The starting design is a 79-residue minibinder with four helices, modelled against the bacterial protein RepA. All structures and outcomes here come from computational prediction, and none has been measured.

RepA sequence: MIRLAVKARGSEVQKTMAKYTKRRDKRGYEWKSAYREKEALMLERGYPEVSPHDFYRELFPAGSLQQEPEDGKGNIIATQIRPSGKGRTRQWVIDDSLKMLDKVIGDRFGLIPPISFYGKSHTKENAHELFAVVVDVDYVGKQQLKNLLKQFGNGVQLRPTYLVSSGKGVHLYYFLQEPVQLYRNREEVLAELKEAFIRRLWNDTSSIRPDSPDITGIYQGFRCVGSQSKLGADFPVKAYKLSENRYTLEDIKASIPSCKVDLAPLYEKPRRK

Starting binder: GISFEDEFDDIERLMRQDSRFSRRERRSFRRHKREYRRLIRRGMSEPDALFAMIKAMMDDPDADDEIVMLYFEFLLENL

The predicted pose of the binder on its target:
């Protein structure tokens, strides 16, 4: 009786899952096709795909992460949800050698923020330095990608260092010239600048859903380059190099017409957490 | 072992930190988690409450498909 009841419930769950998967796949077919079209467009235009290791070495230059205990440097904290399909999330501390990147590259749910951390967990309290401003633009079809590339080429929009194809959208990585220390008194101005930049970049030419941009904060994690996108294992997150450019926060502000964000707090005395 | 509540806490923490989850998706997840807890307090078993949560999320346009699939897999692993 108990085994029959459990087996019957498992069968009902499996049938429901199969029905949902079929419905989801029917809805997602267009975005899988769009992913392939965007991939082809980037390659046709001569933008090289960069390996996950080379991408993260460029984002976090050699010497920017910890090499010795207590050397004052932070580390990458990579997050992996259910690394074997079971159990809880796991966080990996990745030092300047980048050896531990292999734990999250290719993963289903690998996340890396553009931030170095003290300690062992991805928290605001542990955050050390910001290495890039990253803008997520979602619902980016082939035409929207064409529009973005044109706007980067003609100077209408600031050209990112990397364009990362994240599945249905793109992550635009603007590498910083120098890492920005994430002191408590800088959090608000950095969030304000990022919001203004998101609103500049997520618009009716760059997204088929321009009306409700997702305003993400500075501490947000991003799908690890080389990991799986939301579209599945056959649609990995890929990084394409667009330029050698590295930016100051003032460069980013200057790229936003009529931006009213006051960067003065970045030059004030640090406030500890 | 690991309770279903611990899994929810891990996922919610990730949703706050992962840019791929919209504000609507995060709000949806919190709403469904609250309903799951209500079902538990009323005496429903954890597997049955999770299955009810999954079915509600299937029909919620703000629910994230990848999270729904993870919870199907998690439920099947723990029956």
């Amino acid at each position: 009786m108990i085994r029959l009841a459990v087996k019957a419930r498992g069968s009902e769950v499996q049938k429901t899952m199969a029905k949902y998967t079929k419905r989801r796949d029917k809805r997602g077919y267009e975005w899988k096709s769009a992913y392939r079209e965007k991939e082809a467009l980037m390659l046709e235009r001569g933008y090289p795909e960069v390996s996950p290791h080379d991408f993260y070495r460029e984002l976090f230059p050699a010497g920017s992460l910890q090499q010795e205990p207590e050397d004052g440097k932070g580390n990458i904290i990579a997050t992996q949800i259910r690394p074997s399909g079971k159990g809880r999330t796991r966080q990996w501390v990745i030092d300047d050698s980048l050896k531990m990147l292999d734990k999250v590259i290719g993963d289903r749910f690998g996340l890396i923020p553009p931030i170095s951390f003290y300690g062992k967990s991805h928290t605001k309290e542990n955050a050390h330095e910001l290495f890039a401003v990253v803008v997520d633009v979602d619902y980016v079809g082939k035409q929207q990608l064409k529009n973005l590339l044109k706007q980067f080429g003609n100077g209408v929009q600031l050209r990112p260092t990397y364009l990362v194809s994240s599945g249905k959208g793109v992550h635009l990585y603007y590498f910083l010239q120098e890492p920005v220390q994430l002191y408590r008194n800088r959090e608000e101005v950095l969030a304000e600048l990022k919001e203004a930049f998101i609103r500049r970049l997520w618009n009716d030419t760059s997204s088929i859903r321009p009306d409700s941009p997702d305003i993400t904060g500075i501490y947000q994690g991003f799908r690890c380059v080389g990991s799986q996108s939301k579209l599945g294992a056959d649609f990995p997150v890929k990084a394409y190099k667009l330029s050698e450019n590295r930016y100051t926060l003032e460069d980013i502000k200057a790229s936003i017409p009529s931006c009213k964000v006051d960067l003065a707090p970045l030059y004030e005395k640090p406030r500890r957490k | 072992g690991i309770s279903f509540e611990d899994e929810f806490d891990d996922i919610e923490r990730l949703m706050r930190q992962d840019s791929r989850f919209s504000r609507r998706e995060r709000r949806s997840f919190r709403r469904h988690k609250r309903e799951y807890r209500r079902l538990i307090r009323r005496g429903m078993s954890e597997p049955d409450a999770l299955f009810a949560m999954i079915k509600a999320m299937m029909d919620d346009p703000d629910a994230d498909d990848e999270i729904v699939m993870l919870y199907f897999e998690f439920l099947l692993e723990n029956l």

The binder sits across two neighbouring surfaces. Its third and fourth helices lay Phe51, Met58, Met69, Phe72 and Leu76 along a target helix bearing Val13, Thr16, Met17 and Tyr20, with salt bridges around the edge. Its first helix and the following loop meet the other surface, where binder Leu14 rests on target Ile81 and the backbone of binder residues 17 and 19 hydrogen-bonds to that of target Gly221.

The first variant, F21V/R24E, ranks lower than the starting design, which remains the incumbent. Binder Phe21, in the loop, has no stable target contact beforehand, and binder Arg24, in the second helix, only grazes target Ser212. The variant cannot be placed reliably on the target, so contacts do not explain the result.

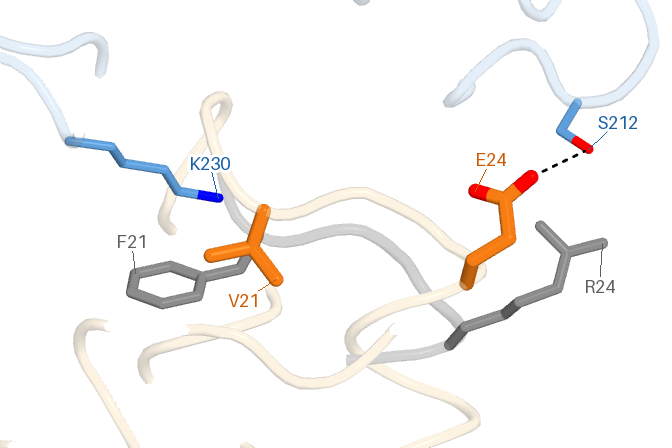
F21V/R24E is shown with target Ser212 and Lys230, with old side chains in gray, new ones in orange and target residues in blue. Here and below, any dashes link polar atoms that lie close in one sampled model; the text goes by what most predictions agree on, which may be fewer bonds.

E12M/Q17M/R20D ranks far higher and becomes the incumbent. In the binder's loop, Arg20 sits close to the like charges of target Arg223 and Lys230. Asp20 removes that repulsion and hydrogen-bonds to target His171, though it lies near the target's acidic Asp136. Alongside, binder Asp18 gains a salt bridge to target Arg223, and binder Ser19 a hydrogen bond to Asp136. On the first helix, Met17 keeps the backbone bond to target Gly221 and adds packing against target Thr79, while Met12 makes no steady contact. Better charge matching and packing are both plausible causes, but no change is isolated.

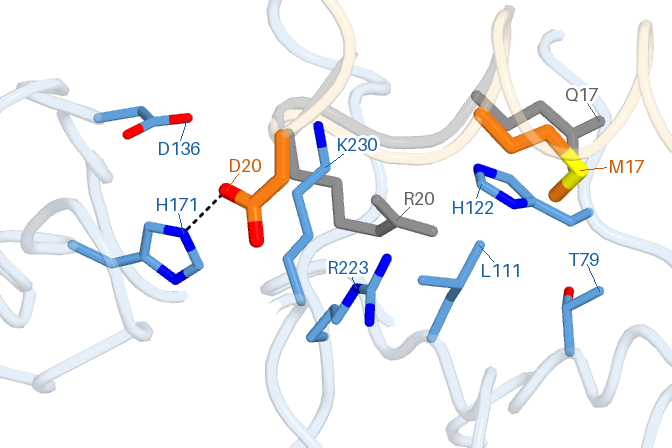
R20D and Q17M appear among target Thr79, His122, Asp136, His171, Arg223 and Lys230.

D18Q/F74T leaves the ranking about level and is not kept. Gln18 gives up the loop's salt bridge to target Arg223 but lies against target Phe109 and Leu111. On the fourth helix, position 74 trades packing on target Ser84 for a hydrogen bond to target Arg88, while binder Glu66 and Leu70 lose touch with Phe109. The gains and losses may cancel.

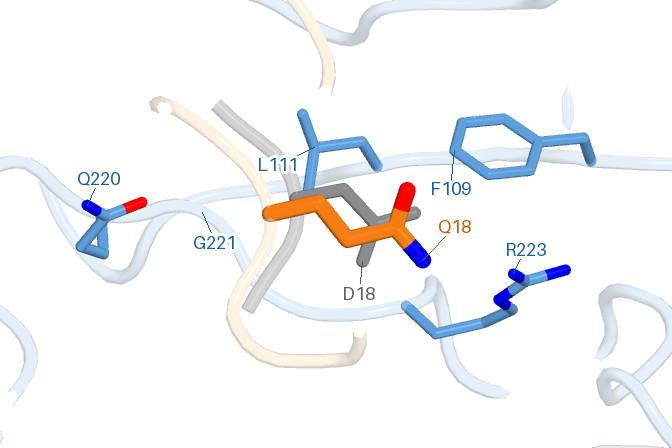
D18Q is drawn beside target Phe109, Leu111, Gln220, Gly221 and Arg223.

With F29Y/D59E/V68I the design ranks higher, and all three changes carry forward. Tyr29, in the second helix, has no steady target contact. Glu59, in the third, preserves the salt bridge to target Arg23, and Ile68, in the fourth, meets target Tyr20 as valine does. The binder's own Arg23 gains a backbone hydrogen bond to target Asp214, but such similar contacts leave the improvement largely unexplained.

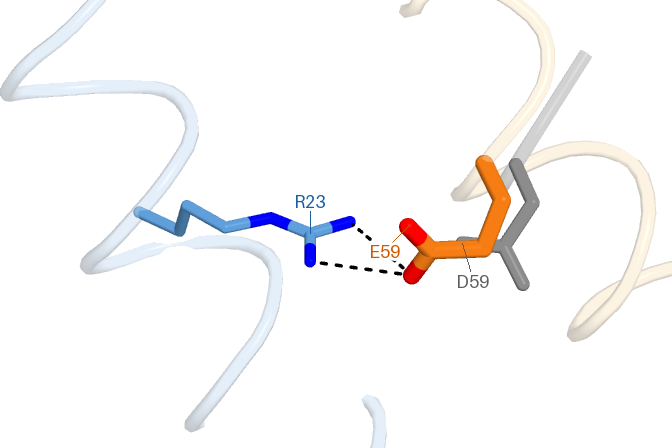
D59E is shown with target Arg23.

S19H/S22R/K55L ranks lower than this incumbent. Binder Ser19 hydrogen-bonds to target Asp136 and His171 and pairs with the backbone of target Gly221; His19 still packs nearby but loses those bonds. Further along the loop, Arg22 forms salt bridges to target Asp136, Asp138 and Asp214, while Leu55 on the third helix makes only glancing contact. The new bridges apparently cannot make up for losing a small, well-placed serine.

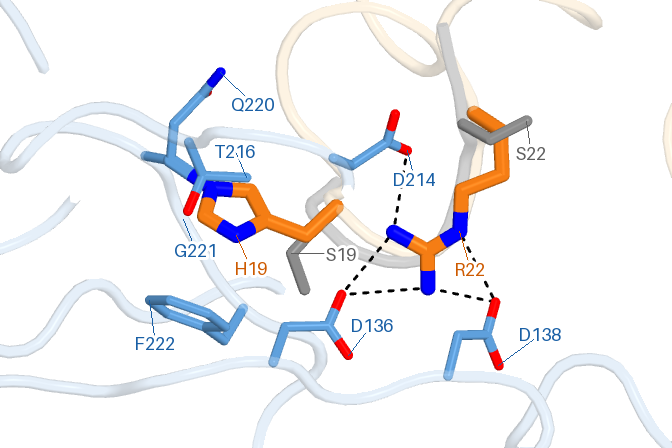
S19H and S22R appear with target Asp136, Asp138, Asp214, Gly221 and Phe222.

R13P/L14K/L70Y ranks far lower. Pro13 loses the arginine's hydrogen bond and packing with target Thr89, and proline may also distort the first helix. Lys14 brings a charge beside target Ile81 and no longer reaches target Phe109. On the fourth helix, Tyr70 also leaves Phe109, lying against target Arg82 and Pro83. Any of these could contribute to the fall.

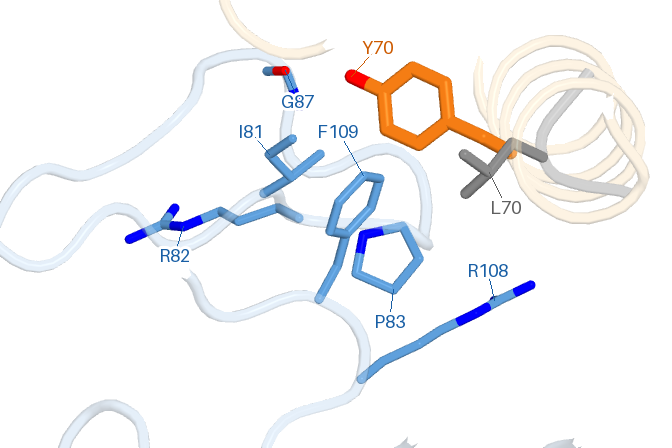
L70Y is seen near target Ile81, Arg82, Pro83 and Phe109.

S19W/D64W also ranks far lower. Trp19 stays in contact with the target but makes none of the serine's hydrogen bonds. Trp64, in the loop before the fourth helix, replaces a salt bridge to target Lys230 with packing on target Phe109, Arg223 and Lys230. Aromatic bulk seems a poor exchange for specific polar contacts at one or both sites.

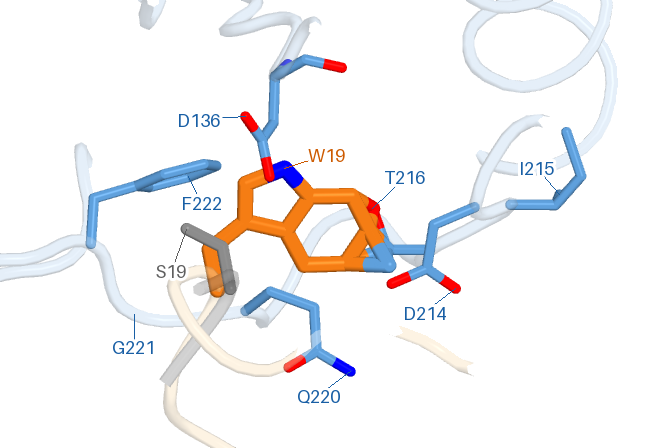
S19W is shown among target Asp136, Thr216, Gln220, Gly221 and Phe222.

L14F/E25D/E66D ranks about the same, so the incumbent stands. Phe14 retains target Ile81 and Phe109 and spreads onto target Thr79, Gln80 and Leu111, suggesting room for a larger nonpolar group. On the second helix, the shorter Asp25 loses the salt bridge to target Lys230, whereas Asp66 on the fourth keeps the glutamate's contacts. The wider packing brings no net benefit in this combination.

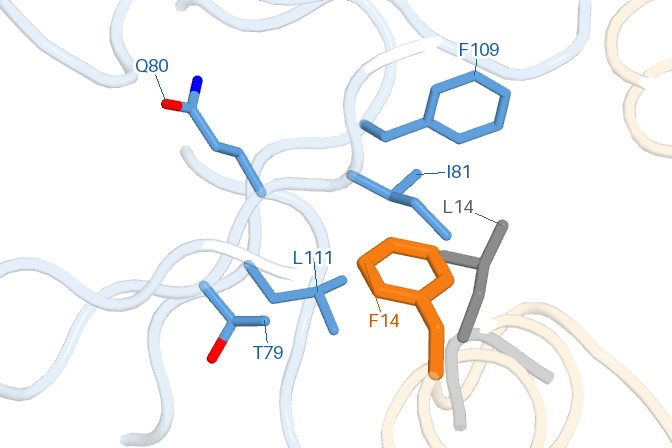
L14F is drawn with target Thr79, Gln80, Ile81, Phe109 and Leu111.

For D18G/S22R/E66D the ranking is again essentially unchanged, and nothing is adopted. Gly18 loses the salt bridge to target Arg223 and most of the contact with target Leu111. Binder Arg22 gains bridges to target Asp138 and Asp214, and binder Asp66 still pairs with Arg223. Since Arg22 is tolerated here with Ser19 intact, it is a less likely cause of the drop with S19H/S22R/K55L.

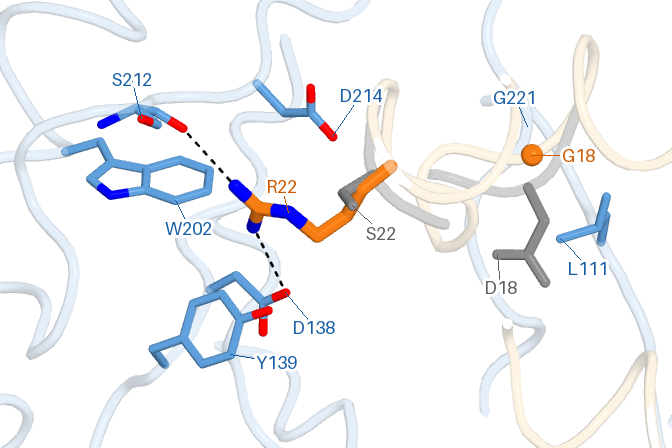
S22R and D18G appear with target Leu111, Asp138, Trp202, Asp214 and Gly221.

I2R/L14R/I68V ranks lower. Arg2, near the binder's amino terminus, approaches the like charge of target Arg88. Binder Arg14 hydrogen-bonds to the backbone of target Arg82 but loses target Phe109, as lysine does at this position. Val68 reverses an earlier change and still touches target Tyr20. Repulsion and poorer nonpolar packing are reasonable suspects, though the reversal may matter too.

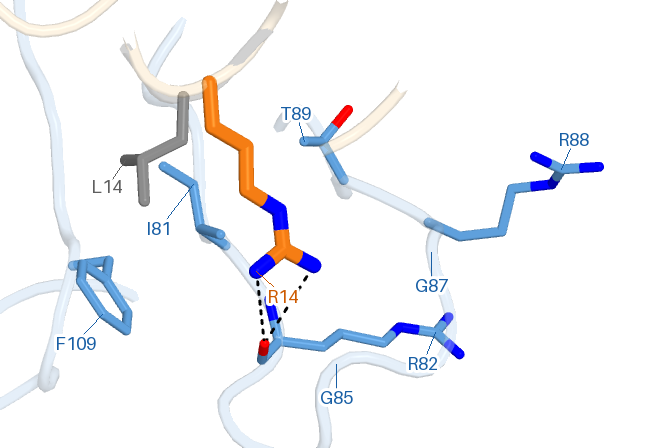
L14R is shown beside target Ile81, Arg82, Arg88 and Phe109.

D20R/R23D/F51L comes out far lower. Restoring binder Arg20 creates salt bridges to target Asp136 and Asp138, but the hydrogen bond to target His171 disappears, as does the packing of binder Ser19 on Asp136. Binder Asp23 loses the backbone bond to target Asp214, and the smaller Leu51 on the third helix no longer reaches target Thr16. The cause cannot be assigned to one site, but new salt bridges alone are evidently a poor guide to rank.

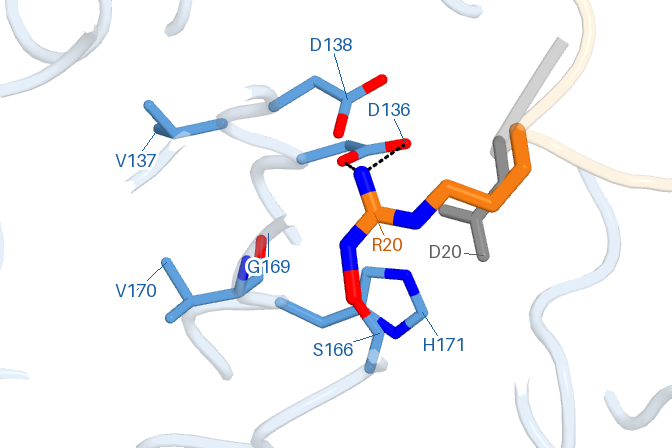
D20R is seen with target Asp136, Asp138, Ser166, Gly169 and His171.

The variant D6Y/R13H/F72W ranks lower. On the first helix, Tyr6 picks up target Gly85 and Lys86, while His13 loses the hydrogen bond to target Thr89 and only brushes it. Trp72 touches the same residues of the target helix as phenylalanine, but nearby binder Leu76 loses target Gln14. The larger ring may disturb how the helices fit, although the loss at position 13 is another candidate.

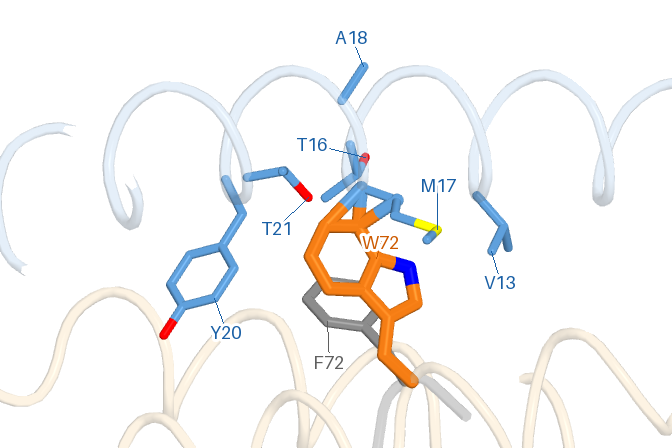
F72W is drawn against target Val13, Thr16, Met17 and Tyr20.

S19R/E66Q/L76E ranks far lower. Binder Arg19 reaches target Asp214 for a salt bridge but forfeits the bonds to target Asp136, His171 and Gly221, as histidine and tryptophan do. Binder Gln66 turns the salt bridge with target Arg223 into a hydrogen bond. Further along the fourth helix, Glu76 hydrogen-bonds to target Gln14 but gives up packing on target Val13. Both binding surfaces probably suffer.

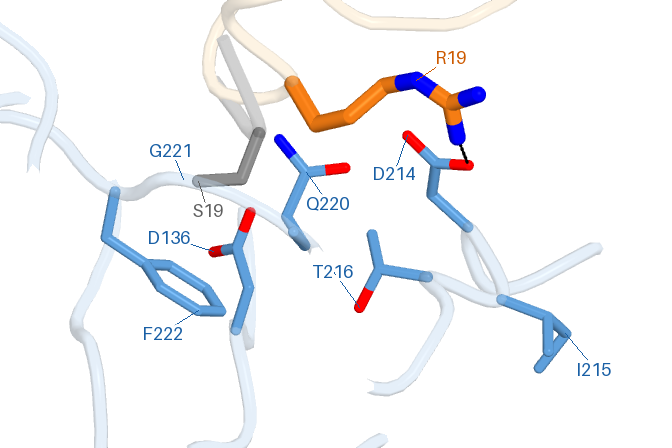
S19R appears among target Asp136, Asp214, Thr216, Gln220 and Gly221.

E66F/Y71L ranks higher and takes over as incumbent. Binder Phe66 abandons the salt bridge to target Arg223 and settles against target Ile81 and Phe109, the nonpolar patch that binder Leu14 also covers. Elsewhere, binder Glu7 gains a salt bridge to target Arg88, and binder Met17 reaches target Leu111. Binder position 71 has no steady target contact before or after, so the aromatic packing is the likelier explanation, though an indirect effect of Leu71 remains possible.

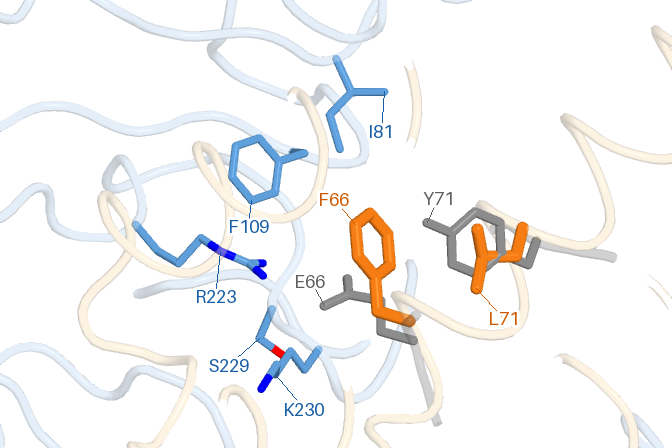
E66F/Y71L is shown with target Ile81, Phe109, Arg223, Ser229 and Lys230.

Against that incumbent, F21W/F66A/F72H ranks far lower. In the loop, Trp21 extends its contact from target Lys230 to target Phe109 and Arg223. Binder Ala66, however, loses the patch at target Ile81 and Phe109. The more polar His72 of the binder hydrogen-bonds to the backbone of target Val13 but leaves target Thr16 and Tyr20. Stripping these phenylalanines from the fourth helix probably costs more than the tryptophan adds.

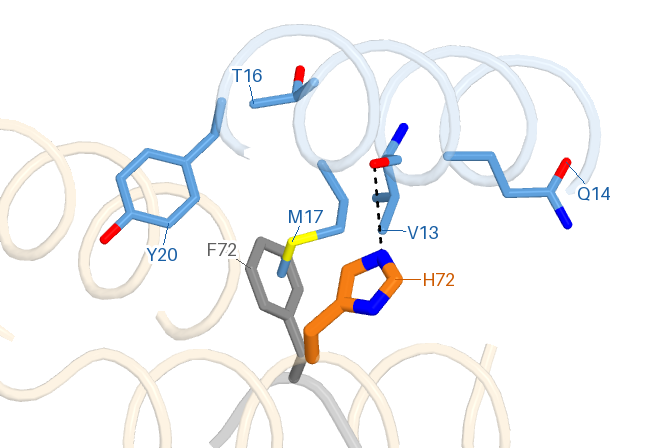
F72H is drawn beside target Val13, Gln14, Thr16, Met17 and Tyr20.

The best design overall is therefore E12M/Q17M/R20D/F29Y/D59E/E66F/V68I/Y71L. It ranks far higher than the start, and its interface is predicted with confidence.

Final binder: GISFEDEFDDIMRLMRMDSDFSRRERRSYRRHKREYRRLIRRGMSEPDALFAMIKAMMEDPDADDFIIMLLFEFLLENL

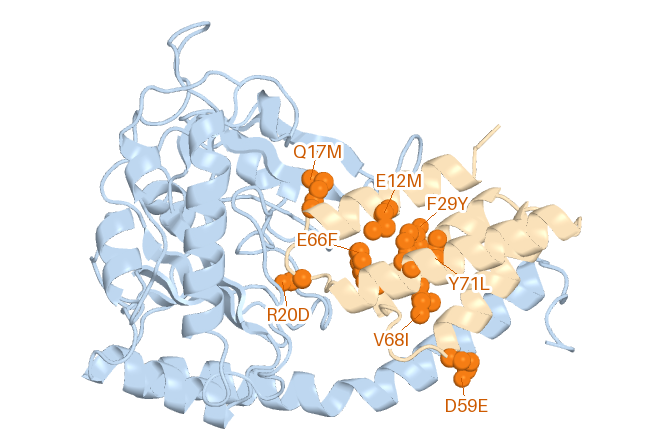
The whole final complex shows the target in pale blue and the binder in pale orange, with side chains that differ from the start as orange spheres.

Because the changes come in groups, preferences at single positions are inferences. In the binder's first loop, the predictions favor a small hydrogen-bonding serine at 19, facing target Asp136 with its backbone paired to target Gly221. They favor methionine at 17 and aspartate over arginine at 20, while binder positions 18 and 22 appear more forgiving. Target Ile81 and Phe109 are best covered by nonpolar side chains: leucine or perhaps phenylalanine at binder 14, and phenylalanine at 66.

Along the target helix from Val13 to Tyr20, the predictions favor keeping the binder's hydrophobic face of Phe51, Met58, Ile68, Met69, Phe72 and Leu76, bordered by acids at 59 and 65 that pair with target Arg23 and Arg27. Acids at binder 25 and 64 likewise meet target Lys230. The binder changes to avoid are those seen in lower-ranking variants: bulky residues at 19, positive charge at 14, proline in the first helix, and smaller or polar replacements in the hydrophobic contacts, even when they offer a new hydrogen bond or salt bridge.